Student: A phenylalanine sits in a loop at this site, with a glutamate right beside it. What protein is this?

Tutor: A haloacid dehalogenase from Pseudomonas, and we are examining a 74-residue minibinder designed against it. The structures are models, so every effect on binding is a prediction rather than a measurement.

Student: Here is the target: MSYFDEFLIDTLQKKGIGFLQLSKTEEAKLINEIQKKFTFVGSKIDWSTVKNSVNLNTLDRLEALAQISEALSHLTVKNVCFLGDSAIDHAYIVQIDDIKEAIDIFSEIPQHTYVFPENLCWIACITFEGDFDYVDLRPTDCSPPPTSQ

And here is the starting binder: GPILNALFGELEFLREEIDTLKRMIRAAEADKGSKKAAELAKELKKELAEVRDEFEAVFEEYTKELAEWAKANQ

Predicted starting complex, target first:
Amino acid sequence: MSYFDEFLIDTLQKKGIGFLQLSKTEEAKLINEIQKKFTFVGSKIDWSTVKNSVNLNTLDRLEALAQISEALSHLTVKNVCFLGDSAIDHAYIVQIDDIKEAIDIFSEIPQHTYVFPENLCWIACITFEGDFDYVDLRPTDCSPPPTSQ
Amino acid sequence: GPILNALFGELEFLREEIDTLKRMIRAAEADKGSKKAAELAKELKKELAEVRDEFEAVFEEYTKELAEWAKANQ
């Protein structure tokens, strides 16, 4: 278990955020599912090949992370996966109720962090250096009906 | 160790520089029609690219040092 896995677990525990650490086998399954859907350049999704992706790189970090948290909160999901490309050795599952704090914590790790619900209906990449992209892969019947406004 | 702490601090500093440059670029571009603002935005985008290159170089060094630390402590 890496230094950053230990730091992450300690931070989540101190903040009272429930999490599940996935095994290497479970992590490999998530990586395989992502690799089936996306083209990669190294360890990063080639977002230029992703239809309808949203790029947030013109926003500062606080604005970008807030938009990603907001987009996730509108999904009808209970659990969200966090997967790092280098600094952490394990993937983690966090409940949607804690997503804003969890995103903030994972964003401090010097890596590329993928954030996605277990069903992979949506995925973002959050980087320590301030590159932010996401895509909504849902068919229309995966979201709750829009409220009237 | 001290080397890892120094490299991580450098990464944090560069991240803050990137954020600052992004905000300055947005402010310059909001001043539509100003030749001075357009030149500033262009200069800041060049600086942003340089800071991003420096970040990548420091990150590569950090990853190497972290791997050496992990090997020495396992």

How do they meet?

Tutor: That phenylalanine is the target's F128, touched by the binder's F8, R15 and F55. The binder's first helix also reaches the target loop around D60, while its second runs past P110 to F4 and Y3.

Student: The first step mutates the binder with E12I/K46E. What happens?

Tutor: It is predicted to bind better, and both mutations stay. The binder's E12 lies near the target's E108, acid against acid, whereas I12 rests against the target's F128. Trading repulsion for a nonpolar contact is the likely benefit, since position 46 makes no lasting contact either way, though the pair is not separated.

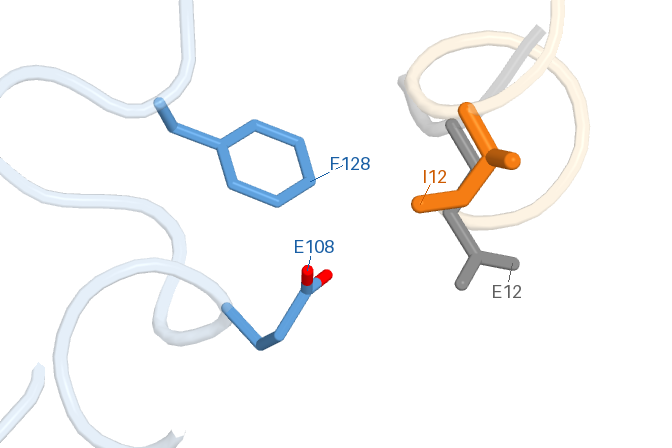
E12I beside the target's E108 and F128, with the old side chain gray, the new one orange and target residues blue. These views use one predicted model apiece and draw its polar contacts as dashes; the discussion ignores those that don't recur across predictions.

Student: What about R15Y/K22N/R52K/F59E?

Tutor: A large predicted loss, with no reliable placement of the binder. In the best design so far, R15 pairs with the target's E108, K22 hydrogen-bonds to the target backbone at N57, L59 and G130, and R52 pairs with the target's D131. Asparagine may be too short to replace K22, and E59 brings charge where a ring meets the target's P110. Any of these changes could be responsible.

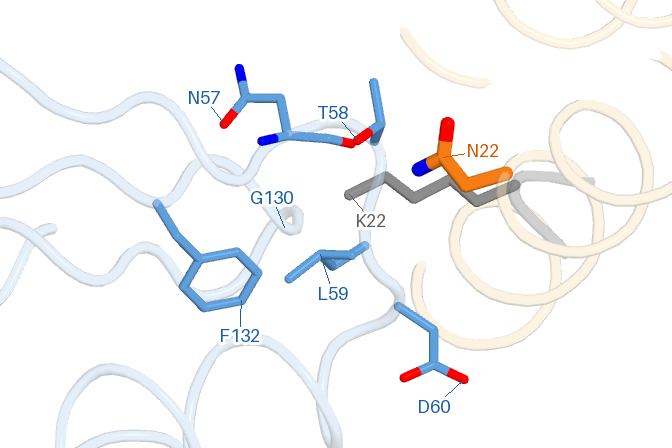
K22N, overlaid on the earlier design's pose, near the target's N57, L59 and G130.

Student: How does F8L/E10A/D19H/W69Y fare?

Tutor: It ranks lower, and its position on the target is uncertain. Before the change, the binder's F8 touches the target's P110 and F128, W69 touches Y3, and D19 hydrogen-bonds to the backbone of the target's R61. Histidine might fit that last spot poorly, but the mutations cannot be judged individually.

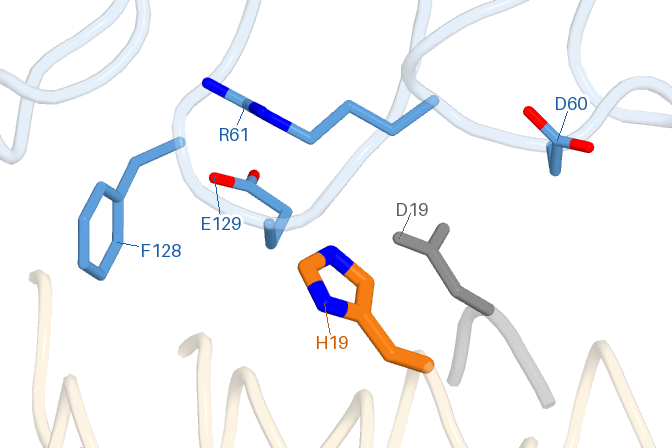
D19H with the target's D60, R61, F128 and E129.

Student: And E56R/Y62F, on the second helix?

Tutor: That is expected to help, and the pair is carried forward. The binder's Y62 touches only the target's P110 at this stage, while F62 reaches F4 too. Dropping the hydroxyl plausibly suits this nonpolar patch. Position 56 has no steady partner here, although its charge reversal could contribute.

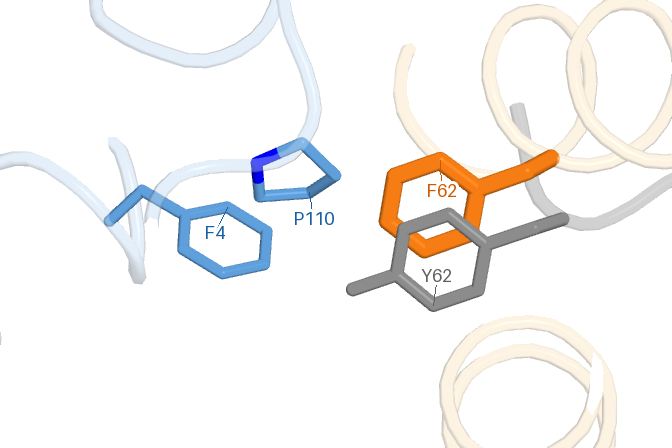
Y62F next to the target's F4 and P110.

Student: What does L11Q/D19E do?

Tutor: It is predicted to bind worse. The binder's Q11 meets the target's F128, which L11 only grazes. The longer E19 keeps the backbone bond to the target's R61 but puts its charge near D60. That target aspartate switches partners from the binder's R23 to R26, and the binder's W69 leaves Y3. Repulsion between the acids may outweigh the contacts gained.

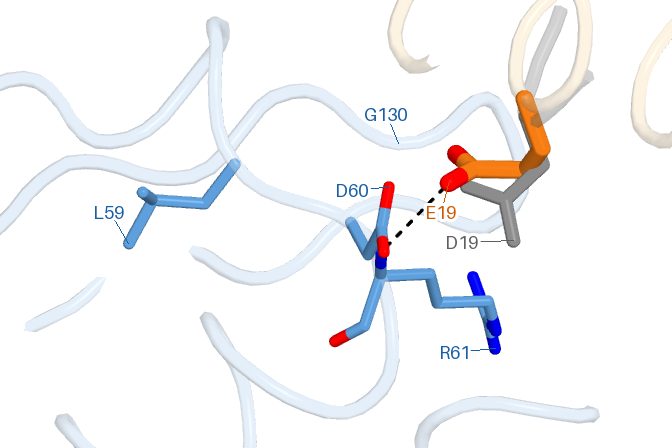
D19E near the target's D60 and R61.

Student: Next comes F8L/T20D/F59Y/E68A.

Tutor: A large predicted gain, making this the best design so far. The binder's L8 preserves the contacts with the target's P110 and F128, while Y59 lies against H112 instead of P110. The binder's R52 and R56 both form salt bridges to the target's E129. Positions 20 and 68 stay off the interface. Tyrosine may suit the more polar histidine neighbor, but the credit belongs to the set. F8L also appears in an earlier losing set, so a group's result need not describe each member.

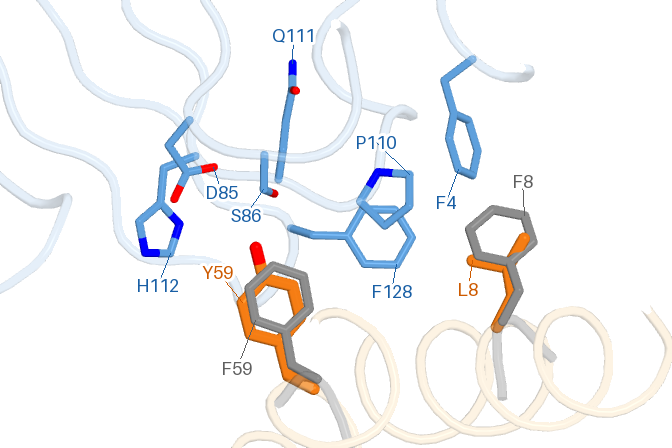
F59Y and F8L among target residues including P110, H112 and F128.

Student: What comes of E10R/E17R/K36A?

Tutor: It is expected to hurt. None of these binder positions holds a target contact, before or after. Yet the binder's L8 slips off the target's F128, and R52 and R56 lose their salt bridges to E129. The effect seems indirect, and the contacts don't reveal its cause.

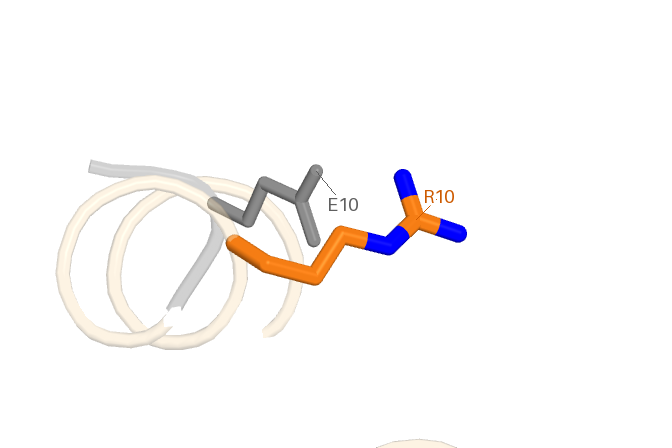
E10R, with no target residue close enough to draw.

Student: And E10R/A27E?

Tutor: This ranks far lower. Again neither position engages the target directly. The binder's Y59 gains hydrogen bonds to the target's D85 and S86, and D19 pairs with R61 while leaving D60, but the binder's L8 and L11 both lose F128. New polar bonds apparently fail to repay the lost packing. E10R is common to this step and the previous one, which makes it a suspect.

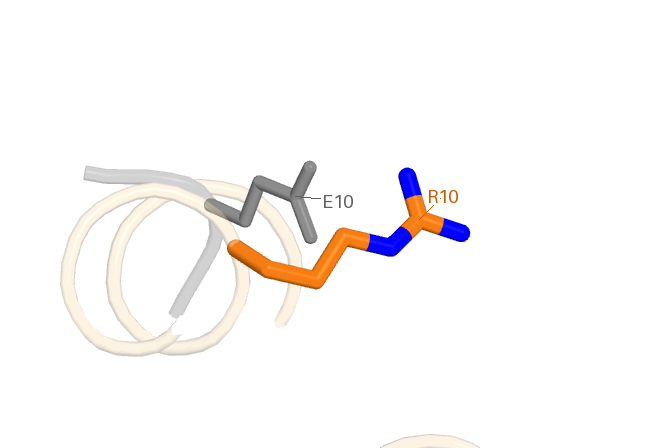
E10R, shown without target residues because none is near enough.

Student: How about R56E/Y59F/F62Y/T63S?

Tutor: It is predicted to bind much worse. The binder's E56 confronts the target's E129 with a like charge where arginine made a salt bridge, and R52 loses that partner too. On the target, F59 of the binder moves from H112 to P110, and Y62 gives up F4. The binder's S63 loses a marginal touch with S86, and its L8 and L11 leave F128. Repulsion is an appealing explanation, but much changes together.

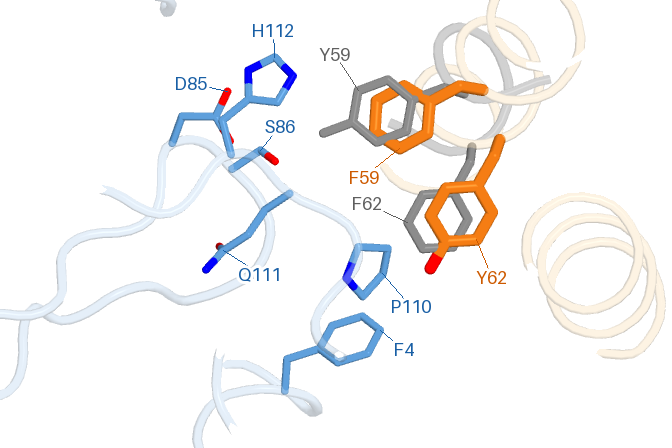
Y59F and F62Y near the target's F4, P110 and H112.

Student: What is the result of R15L/K22A/R23N/Y59H?

Tutor: A heavy predicted loss, and the model finds no dependable binding arrangement. The binder gives up the positive charges that pair R15 with the target's E108 and R23 with D60. Alanine cannot supply K22's hydrogen bonds, and histidine replaces the larger ring lying against the target's H112. Stripping so many anchors probably costs too much.

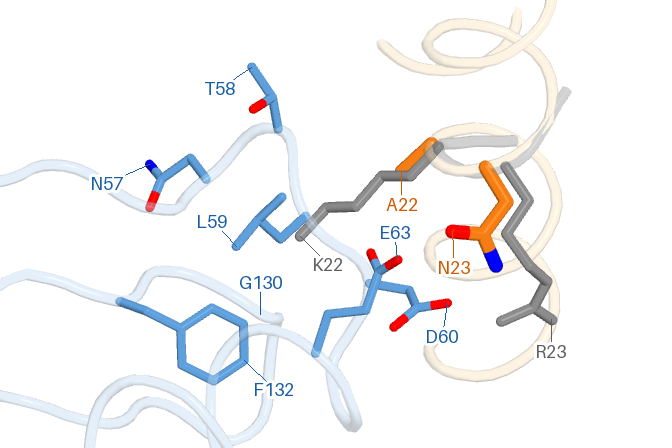
K22A and R23N, overlaid on the earlier design's pose, with target residues including N57, D60 and G130.

Student: Then L8E/R52E/L66Y?

Tutor: That ranks far lower, with the docking left unresolved. The binder's E8 would put charge against the target's nonpolar P110 and F128, while E52 would face the acids E129 and D131, which R52 pairs with. The binder's Y66 might also crowd the target's F4 and A87, where leucine fits.

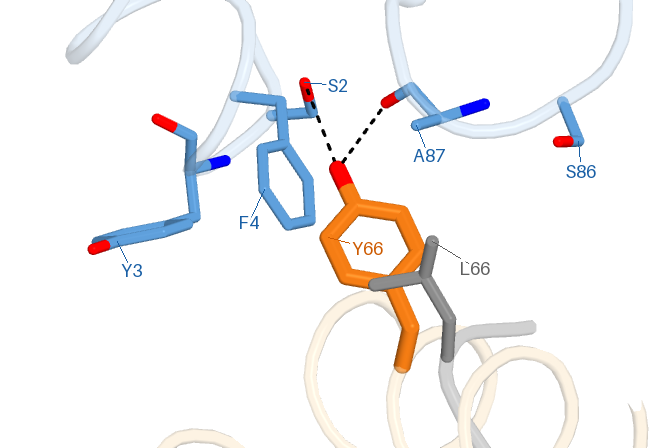
L66Y near the target's Y3, F4 and A87.

Student: What happens with K22Q/Y59W?

Tutor: It is expected to hurt badly, and no trustworthy complex emerges. Glutamine can donate hydrogen bonds, but lacks the reach and charge that the binder's K22 brings to the target's loop backbone. Tryptophan may be too bulky beside the target's H112. Either could explain the result.

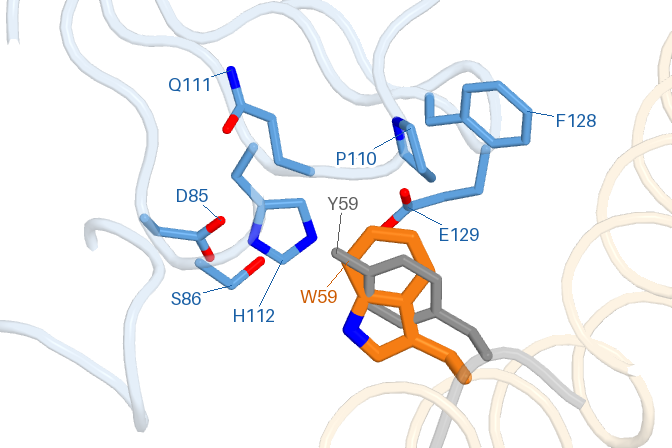
Y59W with target residues including P110, Q111 and H112.

Student: And E17R/K36A/D53K?

Tutor: This one is predicted to bind better and becomes the best design so far. None of these binder residues has a lasting target contact, old or new, so contacts don't explain it. E17R/K36A ranks lower alongside E10R and higher alongside D53K, which suggests that the accompanying mutation matters. Added positive charge alone is no explanation, since both sets add it.

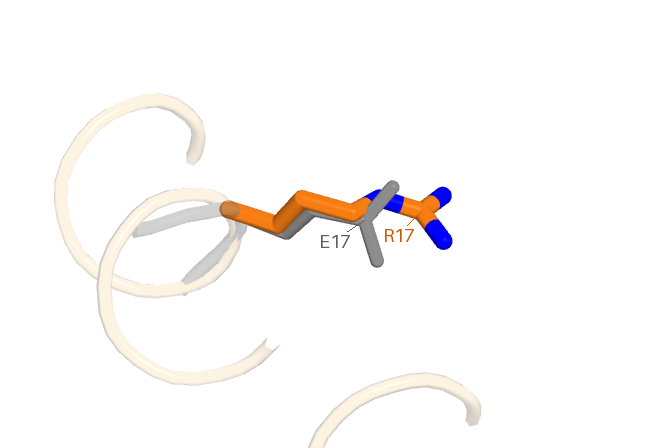
E17R, with no target residue within drawing distance.

Student: What about I18Y/D19W/R52S/L66W?

Tutor: The predicted loss is large, and the binder's placement is unreliable. Big rings replace the binder's I18, which just brushes the target's E129, D19, which sits against D60 and R61, and L66, beside F4 and A87. Serine also removes the salt bridges from the binder's R52 to E129 and D131. Crowding and lost charge pairing are both plausible.

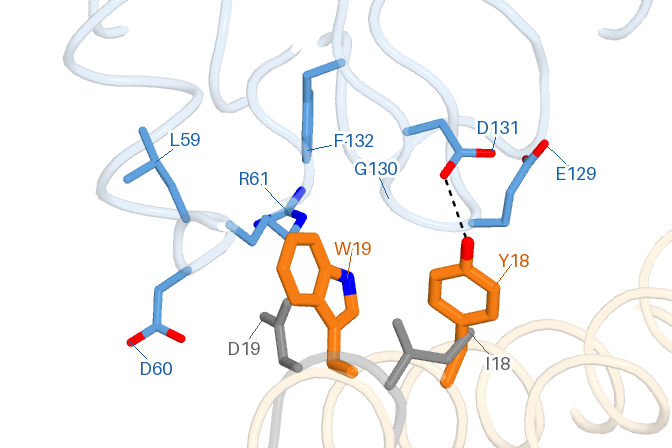
D19W and I18Y near the target's D60, R61 and E129.

Student: How does I18Q/Y59F compare?

Tutor: It ranks far lower. The binder's Q18 and R52 gain hydrogen bonds to the backbone of the target's E129, but R56 loses its hold on that residue. The binder's F59 contacts the target's P110 rather than Q111 and H112. The earlier Y59F variant shows a similar shift, hinting that the hydroxyl helps position the ring, though neither step isolates it.

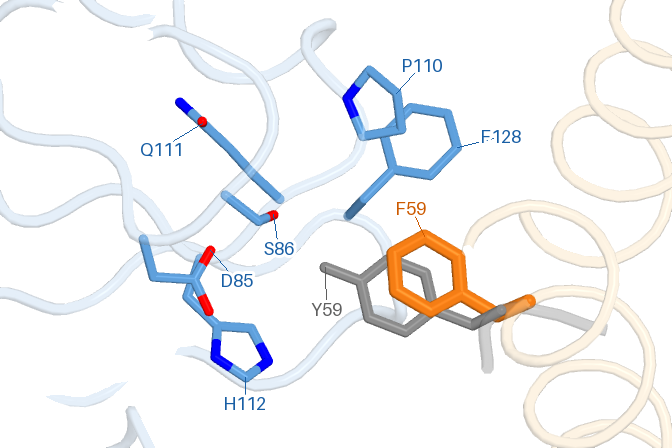
Y59F beside the target's P110, Q111 and H112.

Student: And D19N/R23N/F55L?

Tutor: It is predicted to bind far worse. Both binder asparagines hydrogen-bond to the target's D60, but R23's salt bridge is gone. The binder's L55 keeps the target's E129 yet misses F128, which L8 and I12 also leave. The binder's Y59 gains a bond to S86, while R52 loses its pairing with E129. Once more, extra hydrogen bonds seem a poor exchange for packing around F128.

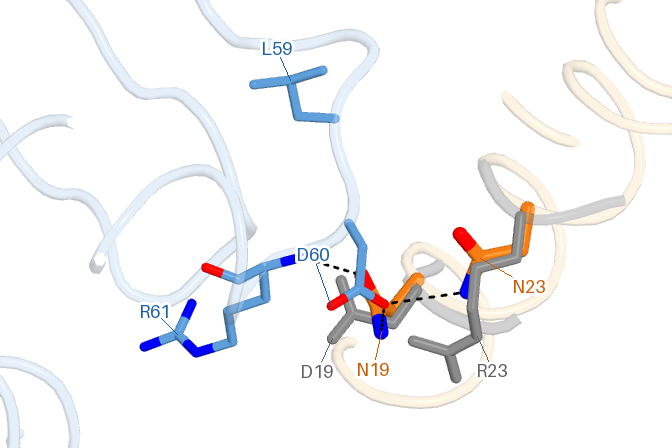
D19N and R23N by the target's L59, D60 and R61.

Student: Which design is best overall?

Tutor: The one accumulating E12I/K46E, E56R/Y62F, F8L/T20D/F59Y/E68A and E17R/K36A/D53K. It ranks far above the start, and its interface is modeled with confidence.

Its sequence is: GPILNALLGELIFLRERIDDLKRMIRAAEADKGSKAAAELAKELKEELAEVRKEFRAVYEEFTKELAAWAKANQ

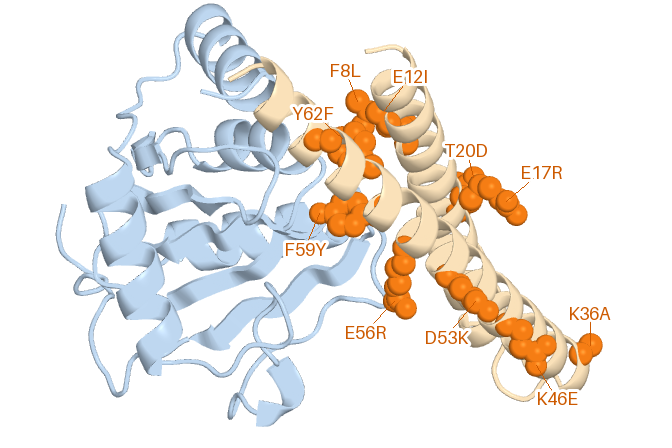
The final complex, with the target pale blue, the binder pale orange and side chains that differ from the start as orange spheres.

Student: So what does this target want from a binder?

Tutor: The predictions favor nonpolar cover for the target's F128, supplied by the binder's L8, L11, I12 and F55. Along the second helix, they favor tyrosine at 59 against the target's Q111 and H112, phenylalanine at 62 against F4 and P110, leucine at 66 by F4 and A87, and tryptophan at 69 by Y3.

They also favor long, positive side chains facing the target's acids: the binder's R15 for E108, R23 for D60, R26 for E63, R52 for E129 and D131, and R56 for E129. The binder's K22 and short, acidic D19 hold the target's loop backbone.

The predictions weigh against acids facing E108 or E129, bulkier rings at binder positions 19, 59 and 66, arginine at 10, and trading F128 contacts for hydrogen bonds. Since the mutations come in groups, each of these preferences remains an inference.